Researcher: I have two sequences. The target is a hemerythrin family protein from a Bacillota bacterium: MVMQWRDDLATGVELIDSQHQELIARVNRLLTACHEGRGKAEVADIVDFLGHYVVTHFRDEEELQRSVAYPEYDAHKTMHEKFLADYNQLKGQLETEGATVRLVVLVNKVVVDWLVHHISRVDKAFAAYYREQTSNKR
The starting binder is an 86-residue minibinder: SEKIIEKLEKLLEEAVEELKKIGFEKEGIAKIIESGKKDEAIEILDKLDNVRKEAKDLLKKEDDPENKKRIEKIIEKIKKTLDKMD

A model of the two together, with the target as the first chain:
Amino acid sequence: MVMQWRDDLATGVELIDSQHQELIARVNRLLTACHEGRGKAEVADIVDFLGHYVVTHFRDEEELQRSVAYPEYDAHKTMHEKFLADYNQLKGQLETEGATVRLVVLVNKVVVDWLVHHISRVDKAFAAYYREQTSNKR
Amino acid sequence: SEKIIEKLEKLLEEAVEELKKIGFEKEGIAKIIESGKKDEAIEILDKLDNVRKEAKDLLKKEDDPENKKRIEKIIEKIKKTLDKMD
Repeated sequence: MVMQWRDDLATGVELIDSQHQELIARVNRLLTACHEGRGKAEVADIVDFLGHYVVTHFRDEEELQRSVAYPEYDAHKTMHEKFLADYNQLKGQLETEGATVRLVVLVNKVVVDWLVHHISRVDKAFAAYYREQTSNKR
Repeated sequence: SEKIIEKLEKLLEEAVEELKKIGFEKEGIAKIIESGKKDEAIEILDKLDNVRKEAKDLLKKEDDPENKKRIEKIIEKIKKTLDKMD
């Protein structure tokens, strides 16, 4: 497994925390499939999942960030926008060429590495900020 | 023609050798993911896909039975190589 959920990733907001846990679970499912020789069989499922899930998640997360005037909101939103552009190119390749070995490697580079880094570092920083802001409002 | 077939055979052999050099010979995609050589792998896989596409186009035009067998072997070798990687 590439990543496990940890308590220091938690914002304390059930919606956001459950969305991160689901993203982590889907990343781990693909990685397990790759280790078991089933990467081609599973890659279309994660690409389809992301087409419905990340837009909703990014919207919900950005709303939470605005609610506490998160200083890094603009940079964070820009990262989300770049990921969506990369995802759309990746989805186009799936639609034109199908689930190939090349696509499995590309999804691991563009989606998996990005999500692991983004959640474990960028979203973690926001979670810490959010917890401090809400605990200070006793 | 036989010149094009020979070129495709050479490109295939080079791409397979490149895959072996970045560590695919034992563990395939799992090795790429763990080694951080995804960019190199994608470039090599693009080469294989281009050879496969060109071989399939050539097969449609080829009339000679011996040349058809060579082209089909190219396509089959690529398929087997990619199946091992998954």
Where does the binder sit?

Modeller: Mostly on two target helices, one around Cys34 to Lys40 and one from Glu97 to Asp113. Binder helices 2 and 3 supply most of the contacts. Ile29, Ile33, Ile42 and Leu45 cover greasy or mixed surface, while Lys38, Asp39, Asp46 and Lys53 pair with target charges. All of this, from the structures to the changes in binding, is computed; nothing has been measured.

Researcher: The first mutant has tyrosine in place of Ile33, glutamine in place of Ala41, isoleucine in place of Leu45 and glutamine in place of Asp46. Ile33, on helix 2, packs against target Cys34 and Asn108. On helix 3, Ala41 only grazes target Val105, Leu45 rests on target Arg102, and Asp46 forms a salt bridge with that arginine. Would you expect these substitutions to destabilise the complex?

Modeller: Yes, the predicted loss of stability is large, so the start remains the best design so far. The model finds no placement it trusts, so the new contacts are unknown. One likely factor is that neutral Gln46 cannot pair with the charge on target Arg102.

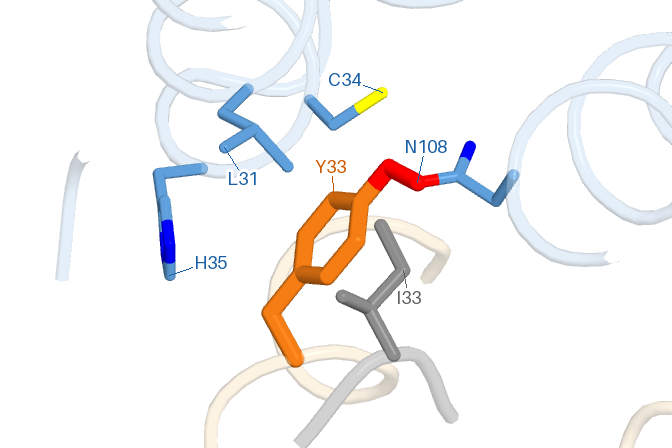
Tyrosine in place of binder Ile33, with the old side chain gray, the new one orange, and target Leu31, Cys34, His35 and Asn108 blue. Here and below, any dashes link polar atoms that lie close in one sampled model; the description keeps to bonds found in a majority of the models.

Researcher: Next, proline in place of Asp39, isoleucine in place of Leu45 and threonine in place of Asp86. Asp39, on helix 3, has a salt bridge with target Lys109. Leu45 packs on target Arg102. Asp86, at the chain's end, hydrogen-bonds to the backbone of target Gly39 and Lys40. Is this mutant a stronger binder?

Modeller: No, it is predicted to be weaker, and the start is kept. Pro39 still touches target Lys109 and Ile45 still touches Arg102, but the salt bridge is gone. Thr86 leans on target Lys40 and Val101 without the backbone hydrogen bonds. Losing those polar links probably contributes.

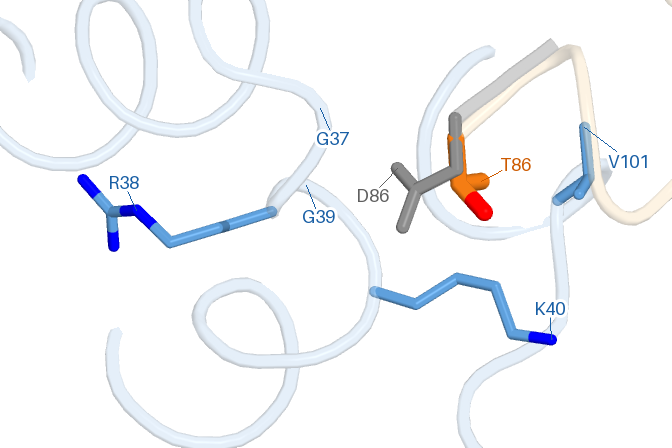
Threonine in place of binder Asp86, near target Gly37, Arg38, Gly39, Lys40 and Val101.

Researcher: Now glutamate in place of Lys38, glutamine in place of Leu45, phenylalanine in place of Asp46 and methionine in place of Leu82. Lys38, on helix 3, packs on target Val105, Asn108 and Lys109 and pairs with target Asp113. Leu45 and Asp46 both meet target Arg102, and Leu82, on helix 4, skims target Val101. My colleague thinks this mutant binds more poorly than the best design so far. Is that true?

Modeller: Your colleague is right, according to the prediction, and by a wide margin. The start stands. No trustworthy pose emerges, but Glu38 would bring negative charge towards target Asp113, where like charges should repel.

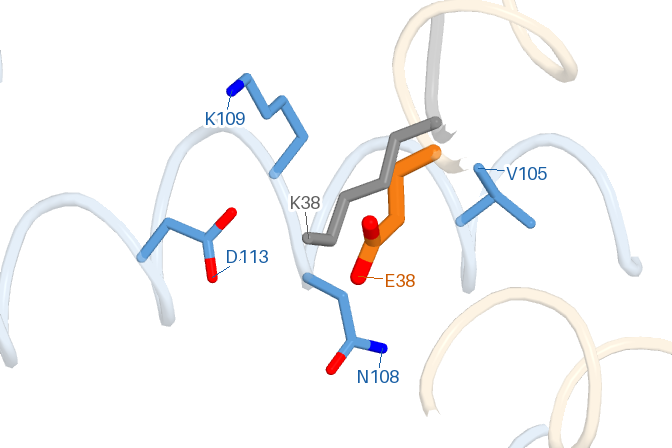
Glutamate in place of binder Lys38, with target Val105, Asn108, Lys109 and Asp113.

Researcher: Does phenylalanine in place of Ile33, with tryptophan in place of Ala41 and glutamine in place of Asp86, confer improved recognition? As before, Ile33 packs on target Cys34 and Asn108, Ala41 only grazes Val105, and Asp86 holds the backbone at Gly39 and Lys40.

Modeller: No, predicted recognition is far worse, and the start is retained. The pose is again unreliable. Phe33 and Trp41 are both much bulkier than what they replace, so crowding is a reasonable suspicion, though the three substitutions cannot be separated.

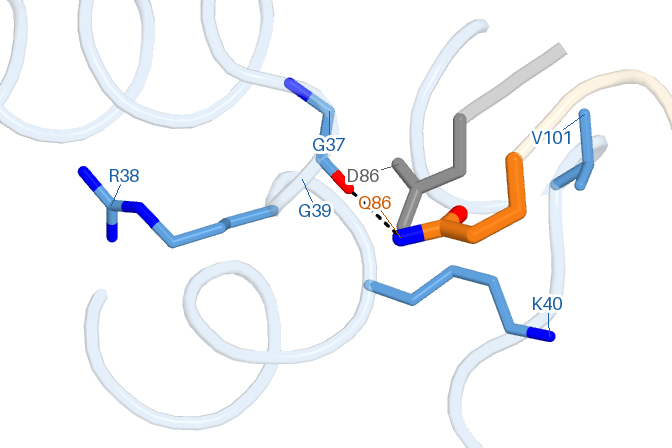
Glutamine in place of binder Asp86, near target Gly37, Arg38, Gly39, Lys40 and Val101.

Researcher: Consider arginine in place of Glu34, arginine in place of Lys38 and methionine in place of Asp46. Glu34, on helix 2, hydrogen-bonds to target His35. Lys38 pairs with target Asp113, and Asp46 with target Arg102. Would this destabilise the complex?

Modeller: Yes, severely, by the prediction, and the start is still the best design so far. There is no dependable view of the new contacts. Met46 has no charge to offer target Arg102, which may be part of the cost.

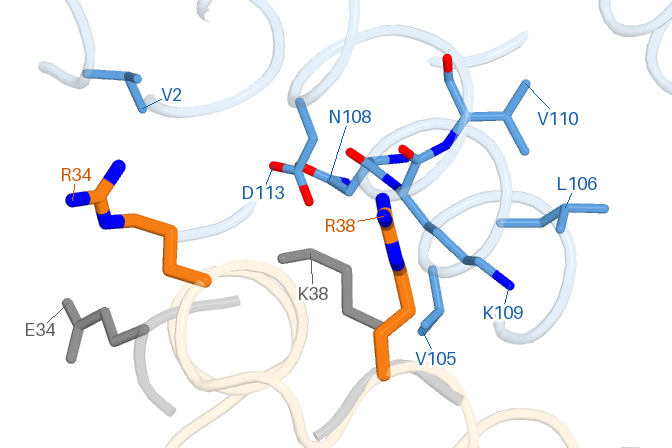
Arginine in place of binder Lys38 and Glu34, with the mutant laid onto the earlier design's pose, near target Val2, Val105, Leu106, Asn108, Lys109, Val110 and Asp113.

Researcher: A gentler set: valine in place of Ile29, leucine in place of Ile42 and valine in place of Leu45. Ile29, on helix 2, packs on target Cys34, Val101 and Val104. Ile42, on helix 3, covers target Val105 and Leu106, and Leu45 covers Arg102. Is it a stronger binder?

Modeller: No, the prediction makes it weaker, though not drastically so. The start is kept. The new contacts can't be read with confidence. All three side chains stay greasy, so altered size or shape is the likelier cause.

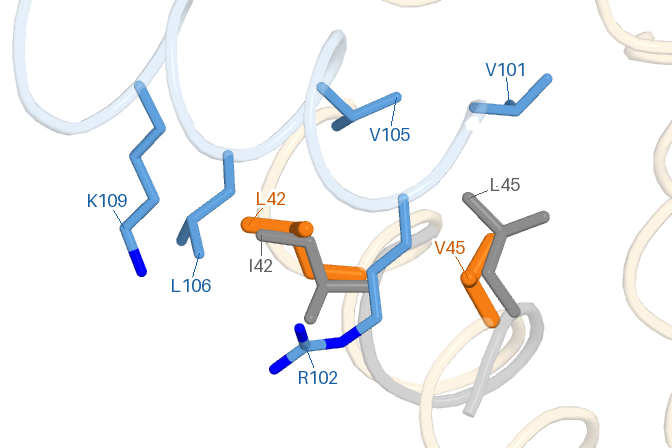
Leucine in place of binder Ile42 and valine in place of Leu45, near target Val101, Arg102, Val105, Leu106 and Lys109.

Researcher: Next, arginine in place of Glu34, aspartate in place of Gly36 and glutamate in place of Leu82. Glu34 hydrogen-bonds to target His35, Gly36 sits in a loop without steady target contact, and Leu82 barely reaches target Val101. My colleague expects poorer binding than the best design so far. Do you agree?

Modeller: No, binding is predicted to be far stronger, and all three substitutions are carried forward. Arg34 packs on target Met1 and His35, Asp36 still touches nothing steadily, and Glu82 hydrogen-bonds to the backbone of target Val101. Elsewhere, Asp49 gains a hydrogen bond to target Thr100. Glu82's new polar link may help, but the gain belongs to the group.

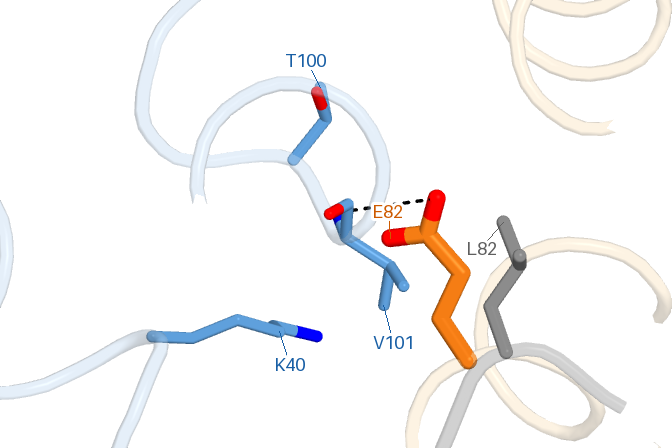
Glutamate in place of binder Leu82, near target Lys40, Thr100 and Val101.

Researcher: From that design, glutamate returns in place of Arg34, with arginine in place of Lys53 and glutamine in place of Asp86. Arg34 packs on target Met1 and His35. Lys53, on helix 3, now lacks a steady contact, and Asp86 touches target Gly37 and Lys40 and hydrogen-bonds to the backbone of Gly39. Does recognition improve?

Modeller: Yes, predicted recognition improves again, and this becomes the best design so far. Glu34 regains its hydrogen bond to target His35, Arg53 pairs with target Glu97, and Gln86 hydrogen-bonds to the backbone of both Gly39 and Lys40. The added polar links plausibly explain the gain, without showing which matters most.

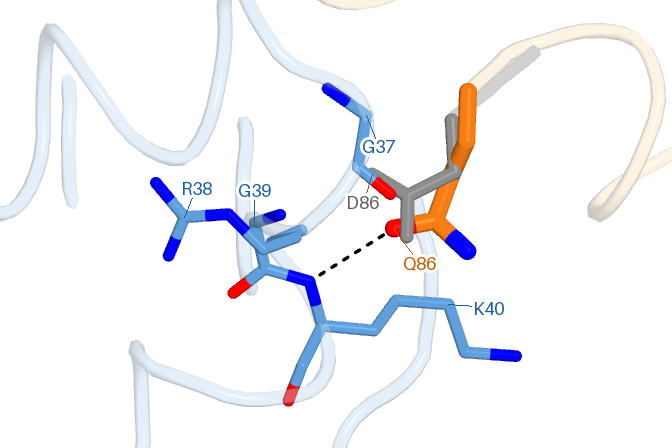
Glutamine in place of binder Asp86, near target Gly37, Arg38, Gly39 and Lys40.

Researcher: Now asparagine in place of Asp46, glutamine in place of Arg53 and glutamate in place of Gln86. Asp46 pairs with target Arg102, Arg53 with target Glu97, and Gln86 holds the Gly39 and Lys40 backbone. Would this destabilise the complex?

Modeller: No, predicted stability is about the same, so the current best is kept. Asn46 still packs on target Arg102 but loses the salt bridge, Gln53 loses contact, and Glu86 keeps the backbone hydrogen bonds. Perhaps neither lost salt bridge is indispensable here, though offsetting effects are possible.

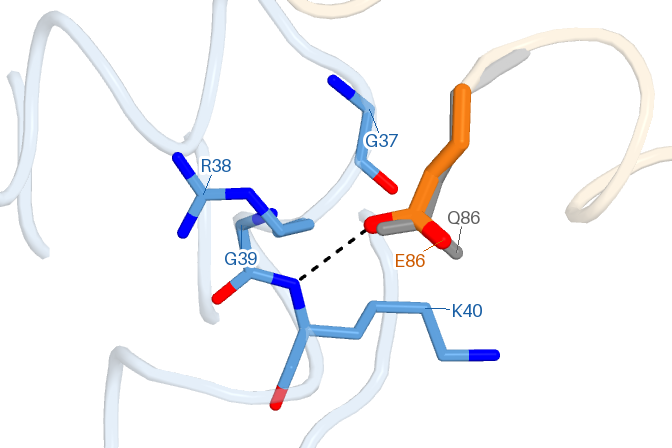
Glutamate in place of binder Gln86, near target Gly37, Arg38, Gly39 and Lys40.

Researcher: What of histidine in place of Ile32, arginine in place of Lys38 and glutamate in place of Asp49? Ile32, on helix 2, packs on target Val105. Lys38 pairs with target Asp113, and Asp49, on helix 3, hydrogen-bonds to target Thr100 and pairs with Arg102. Is it a stronger binder?

Modeller: No, it is predicted to be weaker, and nothing is carried forward. His32 loses its target contact. Arg38 keeps the salt bridge but leaves target Asn108. Glu49 loses its hydrogen bond and salt bridge and lies near target Glu97, where like charges likely hurt.

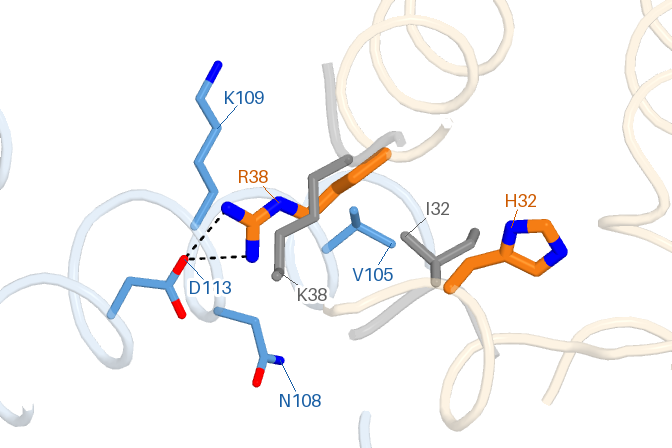
Arginine in place of binder Lys38 and histidine in place of Ile32, near target Val105, Asn108, Lys109 and Asp113.

Researcher: Next, glutamine in place of Leu45, leucine in place of Arg53 and tyrosine in place of Gln86. Leu45 packs on target Val101 and Arg102, Arg53 pairs with target Glu97, and Gln86 holds the Gly39 and Lys40 backbone. My colleague again predicts poorer binding. Is that fair?

Modeller: Yes, the prediction agrees, and the drop is large. The best design so far is unchanged. No pose is reliable enough to read, but Leu53 cannot form a salt bridge with target Glu97, one probable loss among several.

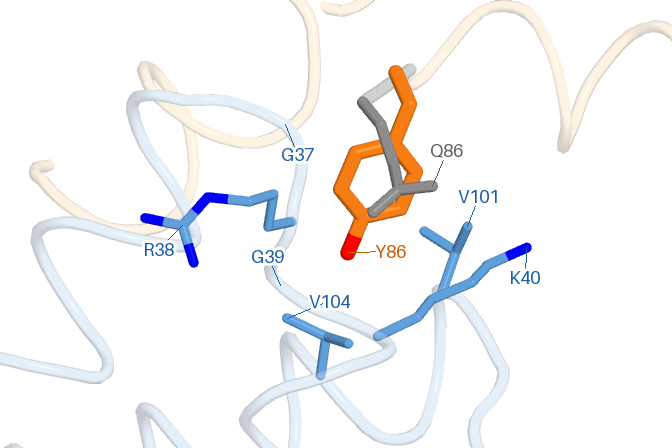
Tyrosine in place of binder Gln86, near target Gly37, Arg38, Gly39, Lys40, Val101 and Val104.

Researcher: Does arginine in place of Ile32, with phenylalanine in place of Ile33, isoleucine in place of Arg53 and phenylalanine in place of Met85, improve recognition? Ile32 packs on target Val105, Ile33 on Cys34, His35 and Asn108, and Met85, on helix 4, on Val101. Arg53 pairs with target Glu97.

Modeller: No, recognition is predicted to be much worse, and the mutant is set aside. Its contacts can't be trusted. Arg32 would put a charge where a greasy side chain met target Val105, a plausible penalty.

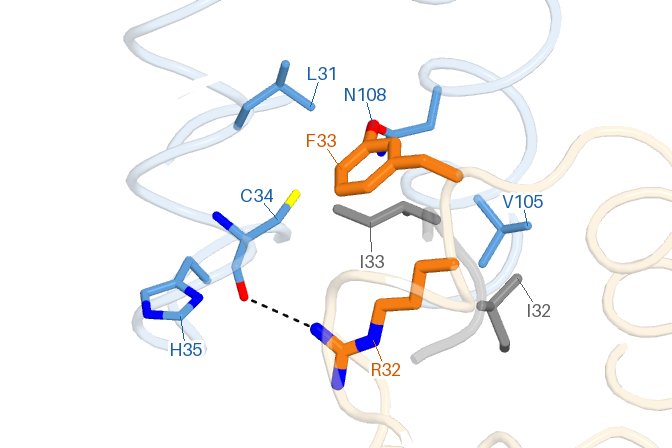
Phenylalanine in place of binder Ile33 and arginine in place of Ile32, near target Leu31, Cys34, His35, Val105 and Asn108.

Researcher: Now alanine in place of Asp39, threonine in place of Arg53 and phenylalanine in place of Gln86. Asp39 pairs with target Lys109, Arg53 with target Glu97, and Gln86 holds the Gly39 and Lys40 backbone. Would the complex be destabilised?

Modeller: Yes, strongly, in the prediction, so the previous best remains. Ala39 hardly reaches target Lys109, Thr53 has no steady contact, and Phe86 packs on target Lys40 and Val101 without hydrogen bonds. The combined loss of polar links is the likely reason.

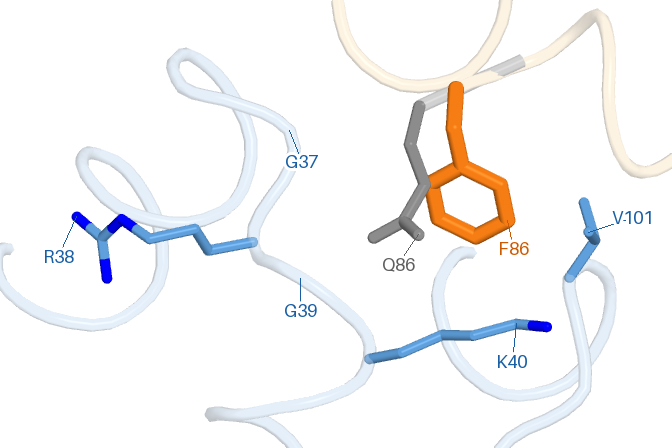
Phenylalanine in place of binder Gln86, near target Gly37, Arg38, Gly39, Lys40 and Val101.

Researcher: Consider asparagine in place of Leu45, alanine in place of Asp46 and glutamate in place of Asp49. Leu45 packs on target Val101 and Arg102, Asp46 pairs with Arg102, and Asp49 contacts both Thr100 and Arg102. Is this a stronger binder?

Modeller: No, it is predicted to be far weaker, and the best design so far is kept. The new interface is unresolved. Ala46 cannot pair with target Arg102, and Asn45 is less greasy than leucine; either could contribute.

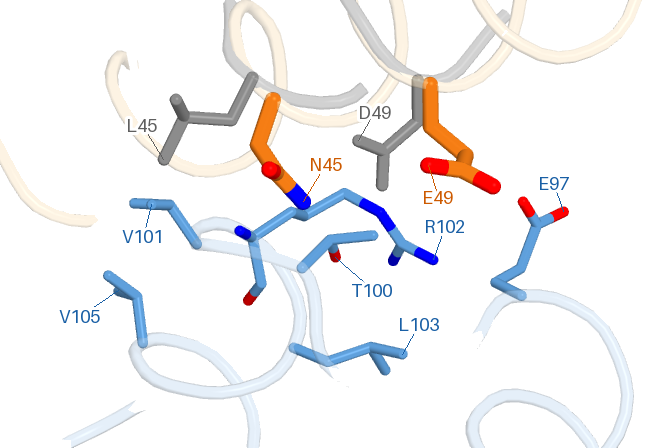
Glutamate in place of binder Asp49 and asparagine in place of Leu45, with the mutant laid onto the earlier design's pose, near target Glu97, Thr100, Val101, Arg102, Leu103 and Val105.

Researcher: Next, tryptophan in place of Ile32, threonine in place of Glu34 and glutamate in place of Ile42. Ile32 packs on target Val105, Glu34 hydrogen-bonds to target His35, and Ile42 covers target Arg102, Val105 and Leu106. Does my colleague's forecast of poorer binding hold?

Modeller: Yes, predicted binding is much poorer, and no substitution is kept. Glu42 gains salt bridges with target Arg102 and Lys109, but Trp32 and Thr34 lose their target contacts. The new charge pairs apparently don't repay the lost packing.

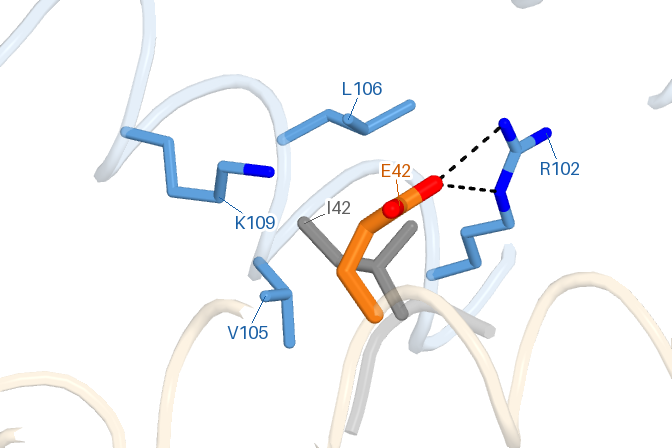
Glutamate in place of binder Ile42, near target Arg102, Val105, Leu106 and Lys109.

Researcher: Does glutamine in place of Lys38, with lysine in place of Asp57 and aspartate in place of Glu82, improve recognition? Lys38 pairs with target Asp113. Asp57, on helix 3, has no steady target contact. Glu82 pairs with target Lys40 and hydrogen-bonds to the backbone of Val101.

Modeller: No, recognition is predicted to worsen greatly, and the best stays put. Gln38 still packs on target Val105 and Lys109, but being neutral it loses the salt bridge with Asp113, a likely cost. Asp82 keeps its polar links, and Lys57 touches nothing steadily.

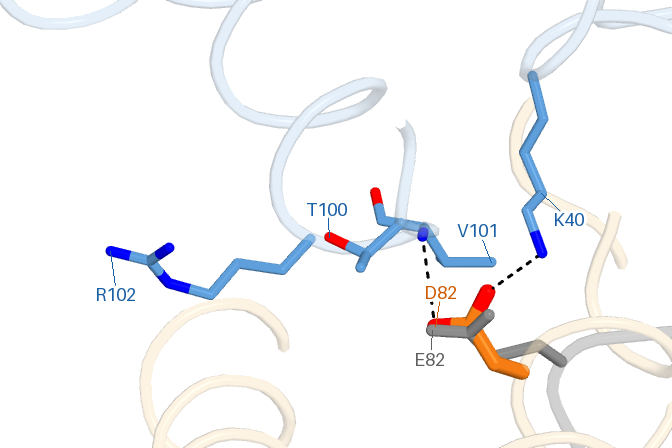
Aspartate in place of binder Glu82, near target Lys40, Thr100, Val101 and Arg102.

Researcher: Now glutamate in place of Ile22, methionine in place of Glu27, valine in place of Ile29 and lysine in place of Asp63. Only Ile29 has steady target contacts, with Cys34, Val101 and Val104. The others lie on helix 1 or in loops. Would this destabilise the complex?

Modeller: No, the complex is predicted to be more stable, and all four substitutions are carried forward. Val29 keeps target Cys34 and Val101 but gives up Val104, and the other three still make no steady contact. The contacts don't explain the gain.

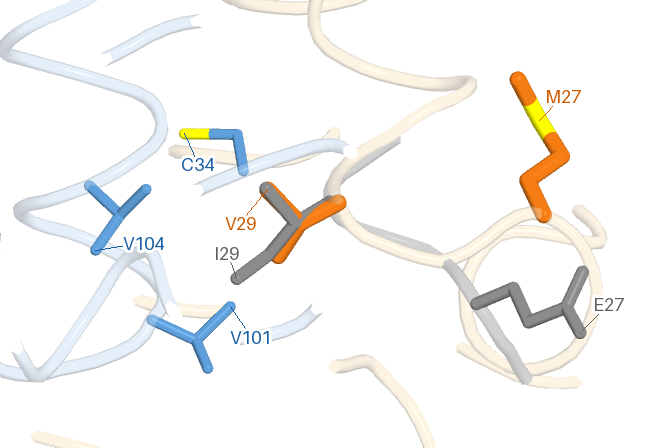
Valine in place of binder Ile29 and methionine in place of Glu27, near target Cys34, Val101 and Val104.

Researcher: From there, serine in place of Ile42, lysine in place of Arg53, serine in place of Glu82 and arginine in place of Gln86. Ile42 covers target Arg102, Val105 and Leu106, Arg53 pairs with Glu97, Glu82 with Lys40, and Gln86 holds the Gly39 and Lys40 backbone. Is it a stronger binder?

Modeller: No, it is predicted to be far weaker, and the design before it is retained. Ser42 and Ser82 barely reach the target, Lys53 sits near target Arg102, and Arg86 shifts to the backbone of Ala99. Small serines probably cover too little surface.

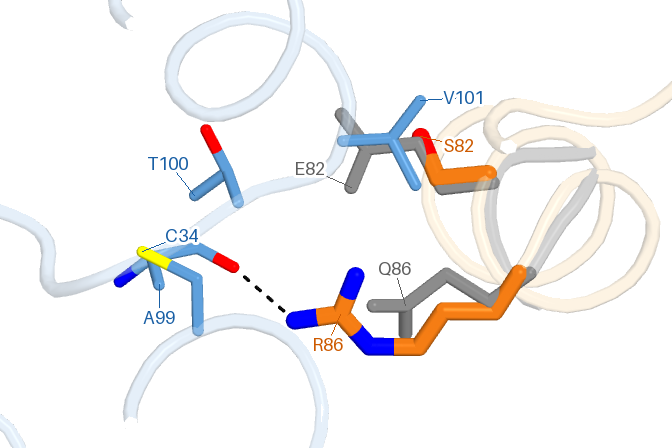
Arginine in place of binder Gln86 and serine in place of Glu82, with the old binder laid onto the new pose, near target Cys34, Ala99, Thr100 and Val101.

Researcher: And leucine in place of Arg52, lysine in place of Asn67 and aspartate in place of Lys79? Arg52, on helix 3, just brushes target Thr100; the other two, on helix 4, make no steady contact. My colleague expects poorer binding than the best design so far. Right?

Modeller: No, predicted binding is comparable, so the best is unchanged. Leu52 loses its faint touch, and the other two remain without contact. These positions contribute little to the interface, which probably explains the small effect.

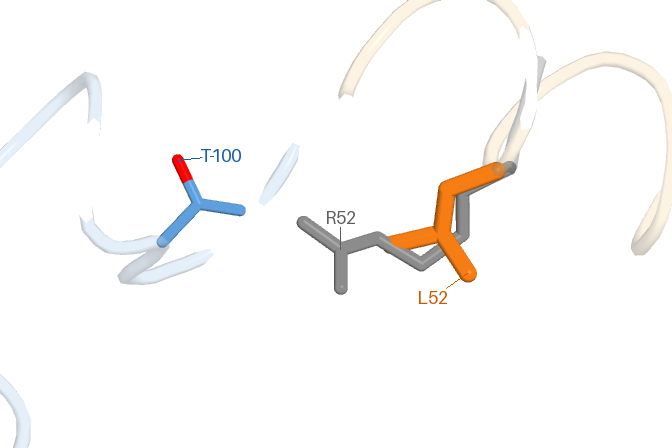
Leucine in place of binder Arg52, near target Thr100.

Researcher: Which design finishes best?

Modeller: The one carrying Glu22, Met27, Val29, Asp36, Arg53, Lys63, Glu82 and Gln86, with Glu34 as in the start. It is predicted to bind far better than the start: SEKIIEKLEKLLEEAVEELKKEGFEKMGVAKIIESDKKDEAIEILDKLDNVRREAKDLLKKEKDPENKKRIEKIIEKIKKTEDKMQ

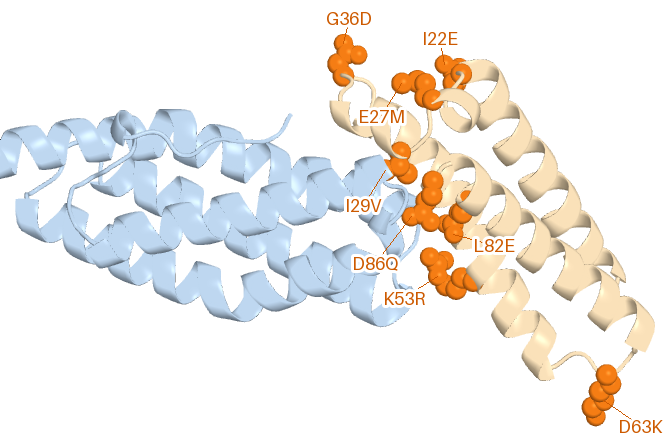
The whole final complex, with the target pale blue, the binder pale orange, and side chains that differ from the start as orange spheres.

Researcher: So what does this target want from a binder?

Modeller: The predictions favor greasy side chains of moderate size at binder positions 29, 32, 33, 42, 45 and 85, against target Cys34, Val101, Val105 and their neighbours. Aromatic replacements at 32, 33 and 85 appear only in losing groups, as do polar ones at 32, 42 and 45. Valine at 29 features in one losing group and one winning group.

Around that patch, charges should match. Lys38 suits target Asp113, Asp39 suits Lys109, and Asp46 and Asp49 suit Arg102. Asparagine at 46 is tolerated in one group, as is glutamine at 53, so the salt bridge from Arg53 to target Glu97 looks useful but not essential. Glu34 suits His35, though arginine there also appears in a winning group.

Glu82 and a Gln or Glu at 86 fit the exposed backbone near Val101 and Gly39 to Lys40; threonine, aromatics and arginine at 86 all sit in losing groups. Avoid reversing charges, burying polar groups in the greasy patch, or trading hydrogen bonds for bulk. Since most substitutions were tested together, treat each position's lesson as a lead, not a proof.